# Reading a nanobody's interface with V-type ATP synthase subunit F

The target is V-type ATP synthase subunit F from *Clostridium thermarum*, and the binder is a nanobody. Residues are numbered sequentially along each chain shown.

Target sequence: MKTFLISDNVDTYVGLRIAGINGIVLHNKDEIEFIMDKLIQDKELGIIILTEKAAAVVQDKLREIKLRSTLPLIVEIPDRHGSYKGKDAMLNYIKDSIGLKI

Starting binder sequence: EVQLVESGGGLVQAGGSLRLSCAASGRTFSLQIMGWFRQAPGKERTFVARIYLVLGFTYYADSVKGRFTISRDNAKNTVYLQMNSLKPEDTAIYYCAAKRLDSPPDYYDYWGQGTQVTVSS

Predicted starting complex, target first:
Amino acid sequence: MKTFLISDNVDTYVGLRIAGINGIVLHNKDEIEFIMDKLIQDKELGIIILTEKAAAVVQDKLREIKLRSTLPLIVEIPDRHGSYKGKDAMLNYIKDSIGLKI
Amino acid sequence: EVQLVESGGGLVQAGGSLRLSCAASGRTFSLQIMGWFRQAPGKERTFVARIYLVLGFTYYADSVKGRFTISRDNAKNTVYLQMNSLKPEDTAIYYCAAKRLDSPPDYYDYWGQGTQVTVSS
């Protein structure tokens, strides 16, 4: 099951990349929507992770995708701004959101 | 530091084909997007095609869609532009460009020196 990150910031991208999660850093609505449209066509993709700020600019698209009964699952992660917990907290949050056990 | 070197330009008759190459060297791990732009004499530089390096997704200007194909060699830091059904209007200097992970929207950090494509009628 593949996972892909759309991040508004480099720090989140780097943190999850170290954990082996591929991703991209994007800021504008048109590019995020374009990438999401391509990602949902990938039958092997199980999870799209978005940072809170990235998700905020494409809320209508996210609602559309979440209404589908098929993969991928959408996981929005909190903005890392001010957080001391780092990548381990993000990974645990993601695992809990999708029901993944240790 | 990233350096981009284009090759493959030349003179070709209308209806013909040409393949441009762009070799990237240096700290290429930070690149997210590579693309092609072109500039005809006396005109502004315009977008042609781009490829998102992580997943290989491509995007084209309407004027070249269906005729041009951007691709990459995963084993090499090289991007290609296959240009088919060439028209005199495609005559331009073609520039390779690359965008970093943290660059602003609609901004390309690195540019090649360009390669001339001339399409004769």

Every structure and every outcome below was computed from models of the interface; none was measured in an experiment.

## The three loops facing the target

True or false: with T58M + D102P, the binder is predicted to bind the target less well than the starting design, which is the current lead. In that lead, binder Thr58 in CDR2 lightly touches target Phe34, and binder Asp102 in CDR3 skims target Val10.

Result: True; predicted binding is worse, and the lead stays as it was. The model no longer places this mutant dependably, so there are no new contacts to read. Methionine is bulkier than threonine and proline stiffens the backbone, so either may be responsible; the pair cannot say which.

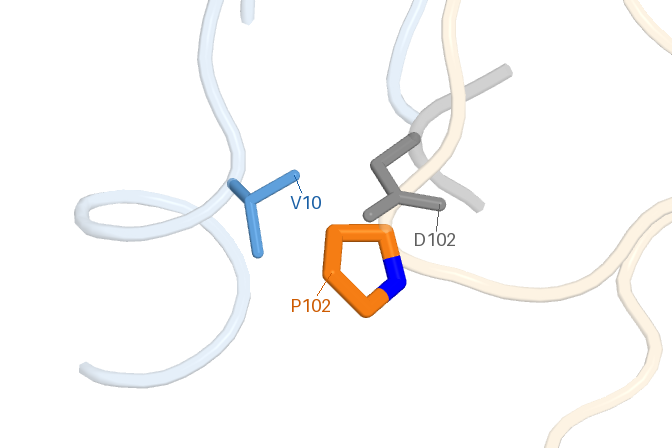
Close-up of D102P with target Val10; the old side chain is gray, the new one orange and the target's residue blue. Here and below, any dashes link polar atoms that lie close in one sampled model; a bond that most other predictions lack is treated as absent in the text.

When comparing with the current lead, does the Q32A mutant have improved predicted binding to the target? Binder Gln32 sits in CDR1. It packs on target Ile24 and Val25, and its side chain hydrogen-bonds to the backbone of Val25.

Result: No, predicted binding declines sharply, and Gln32 stays. The mutant has no reliable modelled placement. A likely reason is that alanine's short, nonpolar side chain can neither form that hydrogen bond nor cover the same surface.

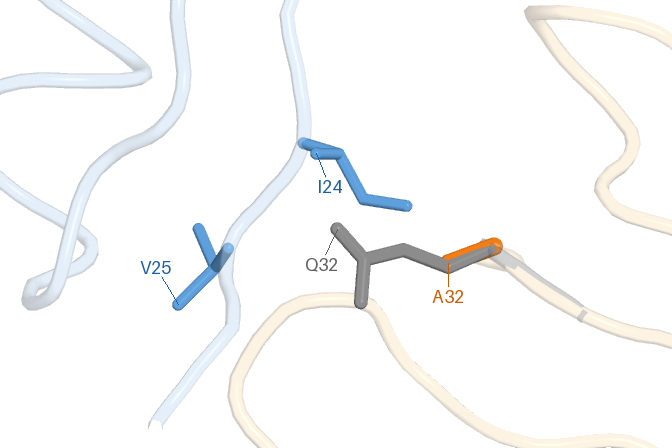
Close-up of Q32A, laid onto the earlier design's pose, with target Ile24 and Val25.

Does I33H + Y52V + F57Q do anything to predicted binding at all? Binder Ile33, in CDR1, only brushes target Glu31. Binder Tyr52, in CDR2, packs on target Ile24, Phe34 and Ile35 and hydrogen-bonds to Glu31. Binder Phe57, also in CDR2, packs on target Lys38.

Result: Yes, it weakens it greatly, and none of the three is kept. The modelled complex loses its dependable arrangement. Two aromatic side chains disappear together, which probably costs packing, but the mutant cannot divide the loss among its three substitutions.

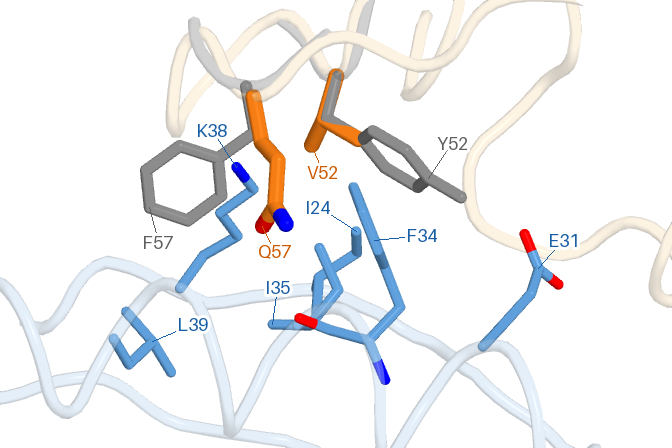
Close-up of Y52V and F57Q, laid onto the earlier design's pose, with target Ile24, Glu31, Phe34, Ile35, Lys38 and Leu39.

Does the Y52T substitution tend to improve or spoil predicted binding to the target? It changes Tyr52 alone, the CDR2 residue that packs on target Ile24, Phe34 and Ile35 and hydrogen-bonds to target Glu31.

Result: It tends to spoil it, and by a large margin, so the lead keeps Tyr52. Again the model offers no trustworthy pose. Threonine is polar too, but it is much smaller and has no ring, so polarity alone seems unable to replace tyrosine here.

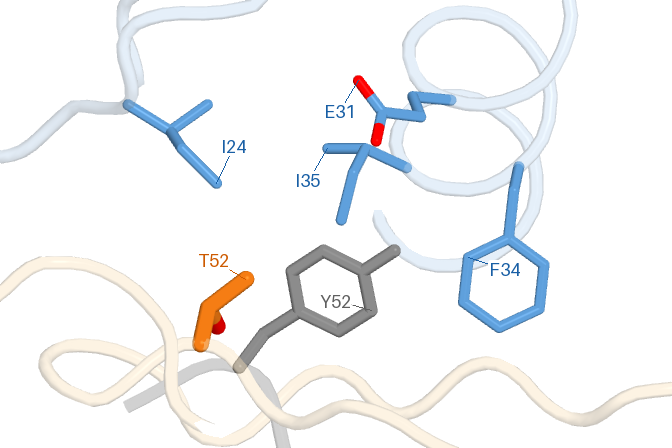
Close-up of Y52T with target Ile24, Glu31, Phe34 and Ile35.

Does L55G hurt the binder's predicted binding? Binder Leu55, in CDR2, packs on target Phe4 and Leu39, both hydrophobic. Glycine has no side chain to offer them.

Result: No, predicted binding is essentially unchanged, and the lead keeps Leu55. Gly55 makes no lasting contact with the target. Elsewhere, binder Phe57 gains packing on target Phe4 and Ile35, while binder Tyr52 loses Phe34 and binder Val54 loses Phe4. The gains at Phe57 may offset some of what is lost.

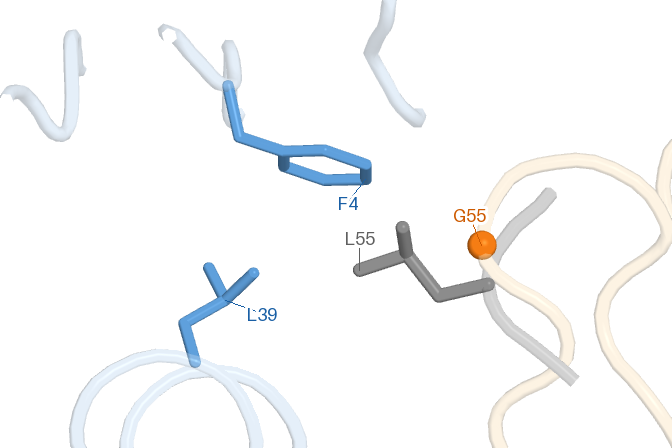
Close-up of L55G with target Phe4 and Leu39.

## The tip of CDR3, with CDR1 alongside

Should P104K go into the affinity-maturation round, judging by the predictions? Binder Pro104 lies in CDR3 and makes no lasting contact with the target. The substitution exchanges a rigid, uncharged residue for a long, positively charged one.

Result: Yes; it seems to boost predicted binding, and Lys104 joins the current lead. Yet Lys104 makes no steady target contact either, so the contacts do not explain the gain.

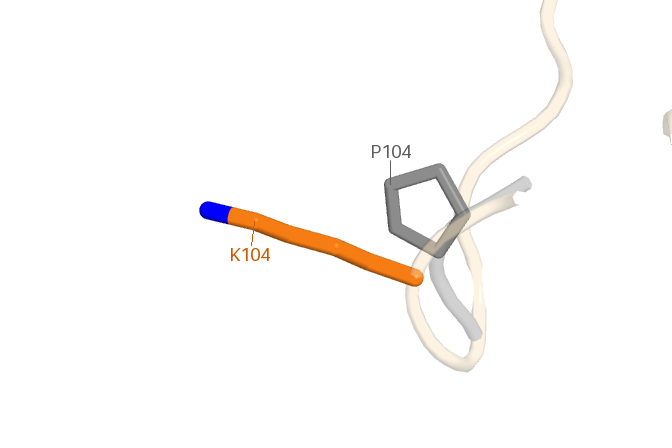
Close-up of P104K, where no target residue is close enough to be drawn.

True or false: with Q32M + I33R + D106L, the binder is predicted to bind as well as the current lead. Gln32 still packs on target Ile24 and Val25 and hydrogen-bonds to the backbone of Val25. Ile33 grazes target Glu31, and binder Asp106, in CDR3, lightly touches target Asn28.

Result: False; it is predicted to bind far less well, and the lead is unchanged. No dependable pose survives. Methionine is nearly as long as glutamine but lacks its polar amide, which may contribute, though three substitutions at once leave the cause open.

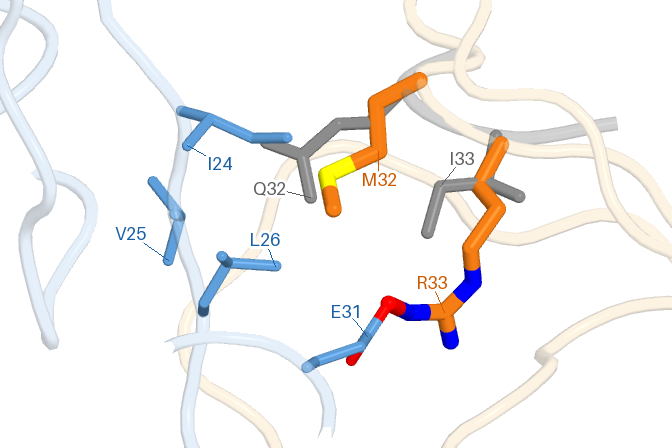
Close-up of Q32M and I33R with target Ile24, Val25, Leu26 and Glu31.

When comparing with the current lead, does the I33F + P105K mutant have improved predicted binding? Ile33 makes only slight contact with target Glu31. Binder Pro105, in CDR3, packs on target His27.

Result: No, predicted binding falls steeply, and both original residues stay. The model cannot settle on a placement for the mutant. Both new side chains are larger than the old ones, so crowding is possible, but the blame cannot be assigned to either.

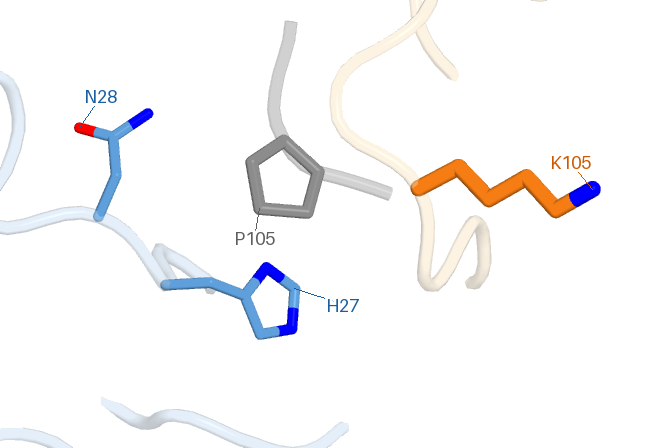
Close-up of P105K, laid onto the earlier design's pose, with target His27 and Asn28.

Does S103R do anything to predicted binding at all? Binder Ser103 is a small CDR3 residue with a passing contact to target His27. Arginine is far longer and carries a positive charge.

Result: Yes, it weakens it severely, and Ser103 remains in the lead. The mutant has no well-defined modelled interface. Since this is a single substitution, the loss belongs to it, and the likeliest reason is that the loop has little room for so large a side chain.

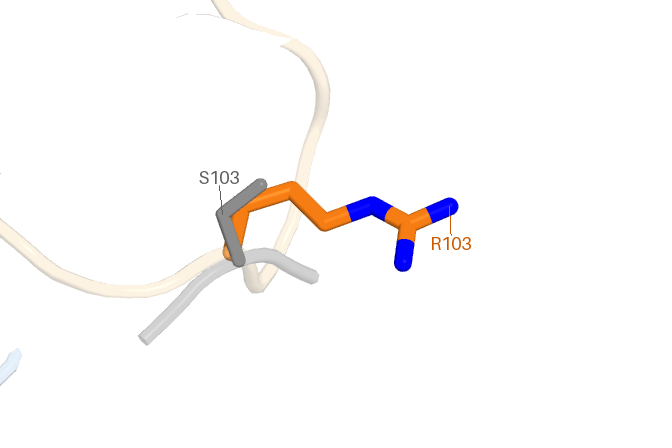
Close-up of S103R, where no target residue is close enough to be drawn.

## The centre of CDR2 and its neighbours

Does the Y52L + L55F mutant tend to improve or spoil predicted binding to the target? Tyr52 packs on target Ile24, Phe34 and Ile35 and hydrogen-bonds to Glu31. In the current lead, Leu55 packs on target Phe4 and Ile35.

Result: It tends to spoil it badly, and neither substitution is carried forward. The modelled pose is no longer dependable. Leucine at position 52 is greasy but has no ring and no polar group, a plausible weakness; the effect of Phe55 cannot be separated from it.

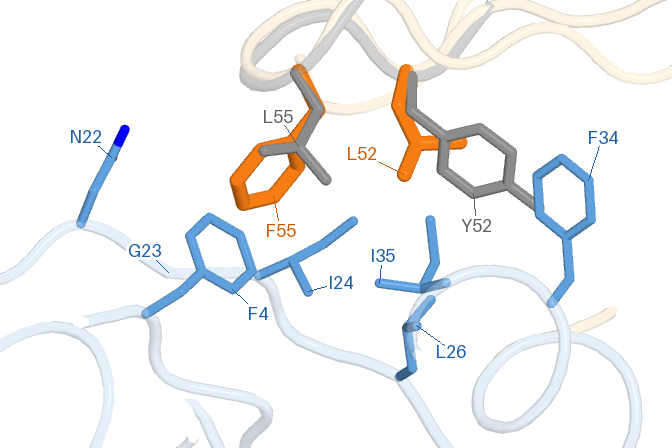
Close-up of Y52L and L55F, laid onto the earlier design's pose, with target Phe4, Asn22, Gly23, Ile24, Leu26, Phe34 and Ile35.

Does Q32V + L55I + L101F hurt the binder's predicted binding? Gln32 packs on target Ile24 and Val25 and hydrogen-bonds to the backbone of Val25, while Leu55 packs on Phe4 and Ile35. Binder Leu101, in CDR3, packs on target Val10, Tyr13 and Val25.

Result: Yes, it hurts predicted binding greatly, and the lead stands. There is no reliable pose to examine. Valine cannot supply the side-chain hydrogen bond that glutamine makes, which may matter, but the separate effects of Ile55 and Phe101 stay unknown.

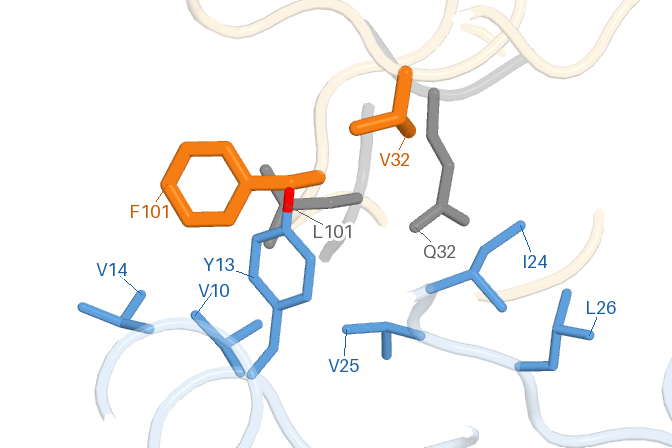
Close-up of L101F and Q32V with target Val10, Tyr13, Val14, Ile24, Val25 and Leu26.

Should R50D go into the affinity-maturation round, judging by the predictions? Binder Arg50, in CDR2, forms a salt bridge with target Glu31. The substitution reverses its charge from positive to negative.

Result: No; it seems to undermine predicted binding severely, so Arg50 is retained. The complex loses its dependable modelled form. The probable reason is simple: aspartate cannot pair with Glu31 and would instead face it with a like charge.

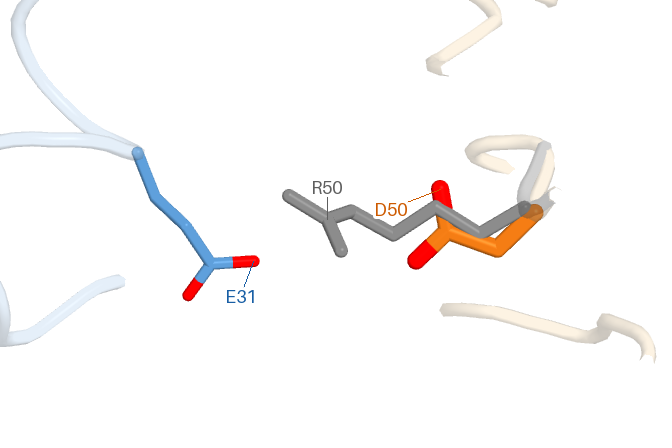
Close-up of R50D, laid onto the earlier design's pose, with target Glu31.

True or false: with V54P + T58A, the binder is no longer predicted to bind the target as well as the current lead. Val54, in CDR2, lightly touches target Phe4, Asn22, Gly23 and Ile24. Thr58 has a faint contact with target Phe34.

Result: False; predicted binding is better, and both substitutions enter the lead. Pro54 packs on target Phe4 and Ile24, and its backbone hydrogen-bonds to Asn22. Ala58 still touches Phe34 lightly. Tyr52 also packs on Glu31 and Leu55 on Leu39, though Gln32 no longer packs on Val25. The firmer contacts at position 54 may help, but the credit is shared.

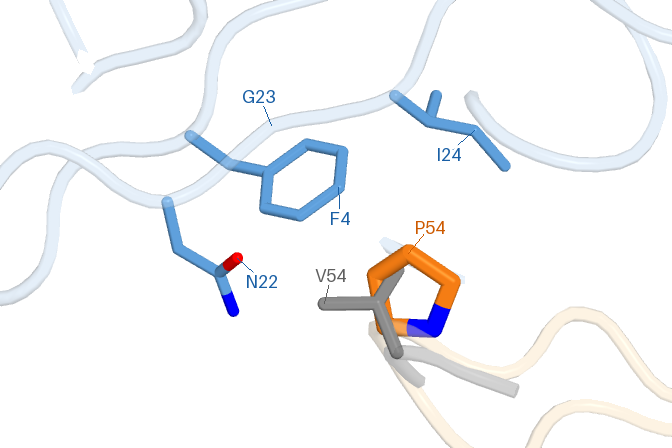
Close-up of V54P with target Phe4, Asn22, Gly23 and Ile24.

## CDR3 and CDR2 around target Glu31

When comparing with the current lead, does the A58G + L101I + D106Y mutant have improved predicted binding? Ala58 barely meets target Phe34, and Leu101 packs on target Val10, Tyr13 and Val25. Asp106 hydrogen-bonds to target Asn28 but lies close to Glu31, which has the same negative charge.

Result: Yes, predicted binding improves, and all three substitutions are kept. Gly58 and Ile101 preserve the old contacts. Tyr106 keeps the hydrogen bond to Asn28 and packs on both Asn28 and Glu31, while Phe57 loses its packing on Leu39. Removing a like charge near Glu31 is a reasonable explanation, though the trio is not separated.

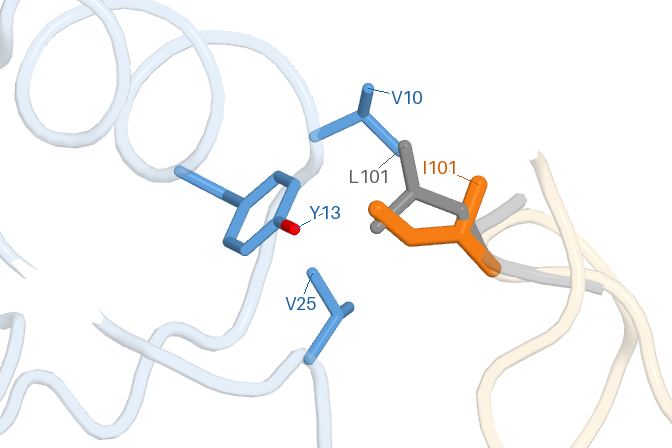
Close-up of L101I with target Val10, Tyr13 and Val25.

Does P54V do anything to predicted binding at all? In the current lead, Pro54 packs on target Phe4 and Ile24 and makes a backbone hydrogen bond to Asn22. This substitution restores the starting valine.

Result: Not really; it is predicted to be neutral, and the lead keeps Pro54. Val54 packs on Phe4 only, without the hydrogen bond, while Phe57 gains packing on target Phe34. That gain may compensate, and either residue appears acceptable here.

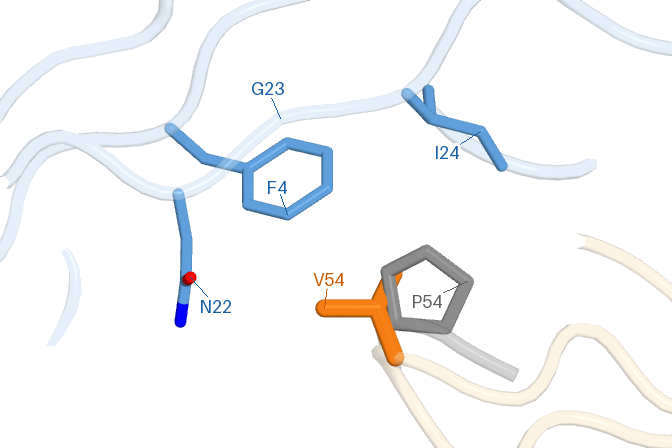
Close-up of P54V with target Phe4, Asn22, Gly23 and Ile24.

Does the K99R substitution tend to improve or spoil predicted binding to the target? Binder Lys99, in CDR3, has no steady target contact. Arginine keeps the positive charge but has a larger, differently shaped end group.

Result: It tends to improve it, and Arg99 joins the lead. Arg99 forms a salt bridge with target Glu31, and Pro105 now packs on target Asn28. The new charge pairing is the likely source of the gain.

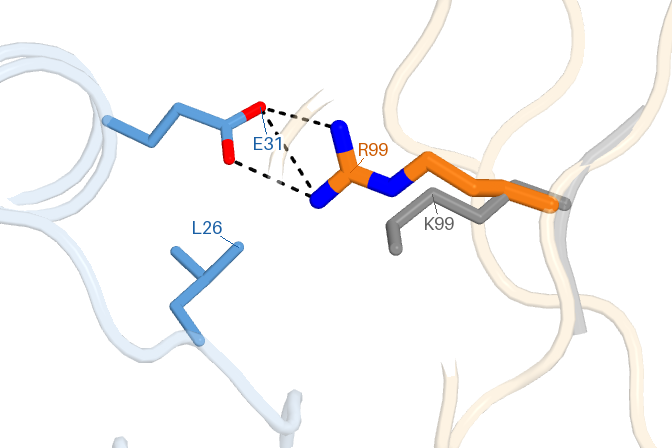
Close-up of K99R with target Leu26 and Glu31.

Does Q32N + Y106L hurt the binder's predicted binding? Gln32 packs on target Ile24 and hydrogen-bonds to the backbone of Val25. Tyr106 hydrogen-bonds to target Asn28 and packs on Asn28 and Glu31.

Result: Yes, predicted binding is worse, and neither substitution is kept. Asn32 retains both of Gln32's listed contacts. Leu106 still packs on Asn28 and Glu31 but loses the hydrogen bond, and Pro105 no longer packs on Asn28. Those losses may matter, but this pair alone does not show which substitution is costly.

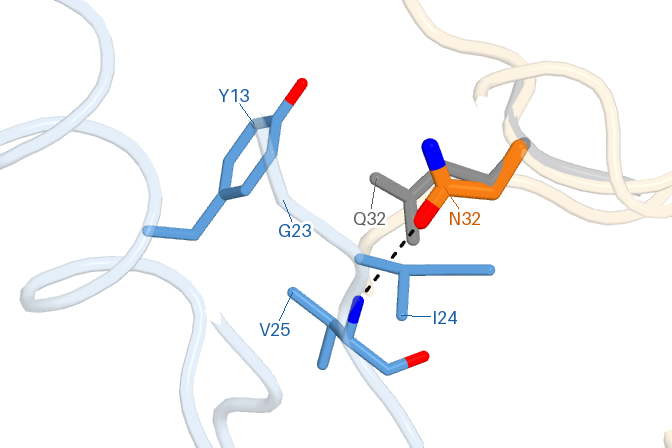
Close-up of Q32N with target Tyr13, Gly23, Ile24 and Val25.

Should Y106L go into the affinity-maturation round on its own, judging by the predictions? Gln32 is left intact, and only Tyr106, with its hydrogen bond to target Asn28 and its packing on Asn28 and Glu31, is replaced.

Result: Optional; predicted binding seems unaffected, and the lead keeps Tyr106. Leu106 still packs on both target residues, while the hydrogen bond and Pro105's packing on Asn28 are lost, just as in the preceding pair. This points to Asn32 as the costly half of that pair, perhaps because asparagine is shorter, although its listed contacts look the same.

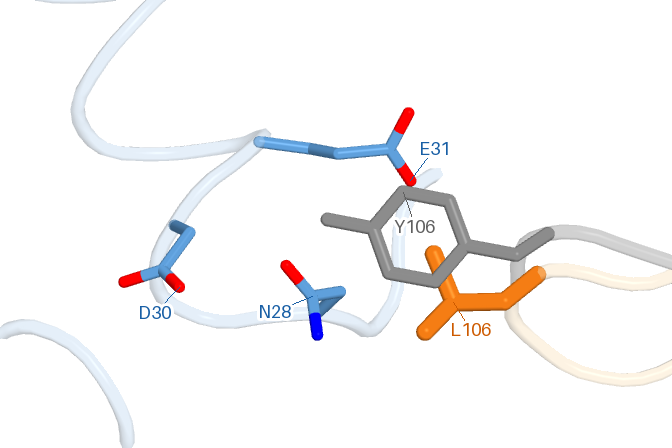
Close-up of Y106L with target Asn28, Asp30 and Glu31.

True or false: with Y52H, the binder is predicted to bind the target as well as the current lead. Tyr52 now packs on target Ile24, Glu31, Phe34 and Ile35 and hydrogen-bonds to Glu31. Histidine is also aromatic and polar, but smaller.

Result: False; it is predicted to bind far less well, and Tyr52 stays. The model gives no dependable pose. A smaller ring probably cannot cover the same surface, so being aromatic and polar does not appear to be enough.

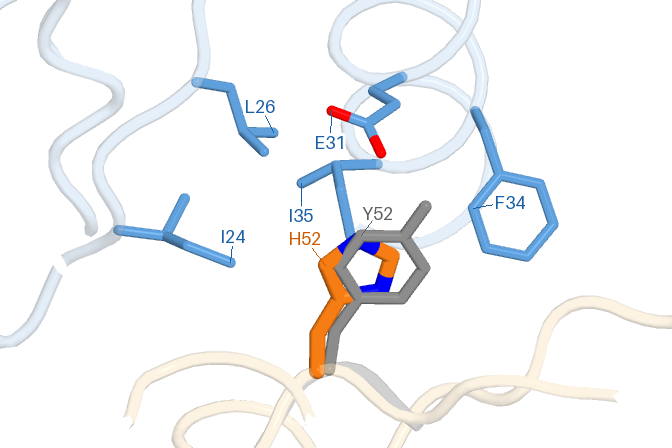
Close-up of Y52H with target Ile24, Leu26, Glu31, Phe34 and Ile35.

## The complete interface

The overall best design is the lead that gained K99R. It also carries V54P, T58G, L101I, P104K and D106Y relative to the start, and its predicted binding is far better than the starting design's.

Final binder sequence: EVQLVESGGGLVQAGGSLRLSCAASGRTFSLQIMGWFRQAPGKERTFVARIYLPLGFGYYADSVKGRFTISRDNAKNTVYLQMNSLKPEDTAIYYCAARRIDSKPYYYDYWGQGTQVTVSS

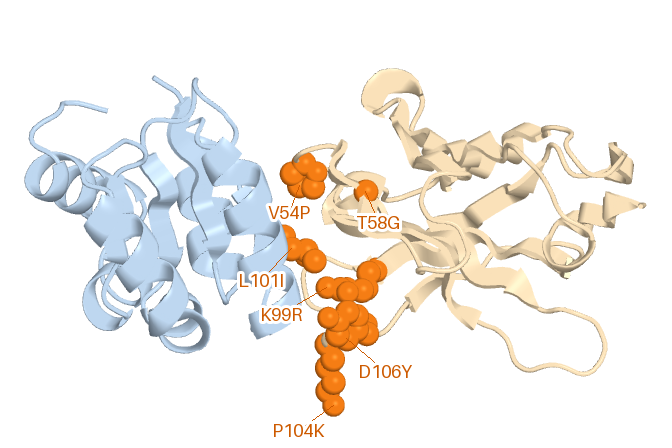
The whole final complex, with the target pale blue, the binder pale orange and the side chains that differ from the start shown as orange spheres.

## What this target wants from a binder

The predictions favor a full-sized tyrosine at position 52, against target Ile24, Glu31, Phe34 and Ile35. Threonine and histidine each fail there alone; valine and leucine appear only in failing combinations. They also favor glutamine at position 32, long enough to pack on Ile24 and polar enough to bond to Val25's backbone. Alanine fails there, and asparagine looks costly.

Target Glu31 calls for positive charge. Arg50 and Arg99 both pair with it, and reversing the charge at position 50 is strongly disfavored. Near Asn28 and Glu31, position 106 accepts tyrosine or leucine; aspartate there is best avoided, though its replacement was tested only alongside other changes.

Hydrophobic side chains suit the remaining surface. Leucine or isoleucine at position 101 meets Val10, Tyr13 and Val25, and proline or valine at position 54 meets Phe4. Leu55 adds packing, but glycine was tolerated there in the starting design. At position 103, keep serine rather than bulky arginine. Lys104 is favored without a visible reason. The separate effects of changes at positions 33, 57, 58, 102 and 105 remain unresolved, because each was altered only in company.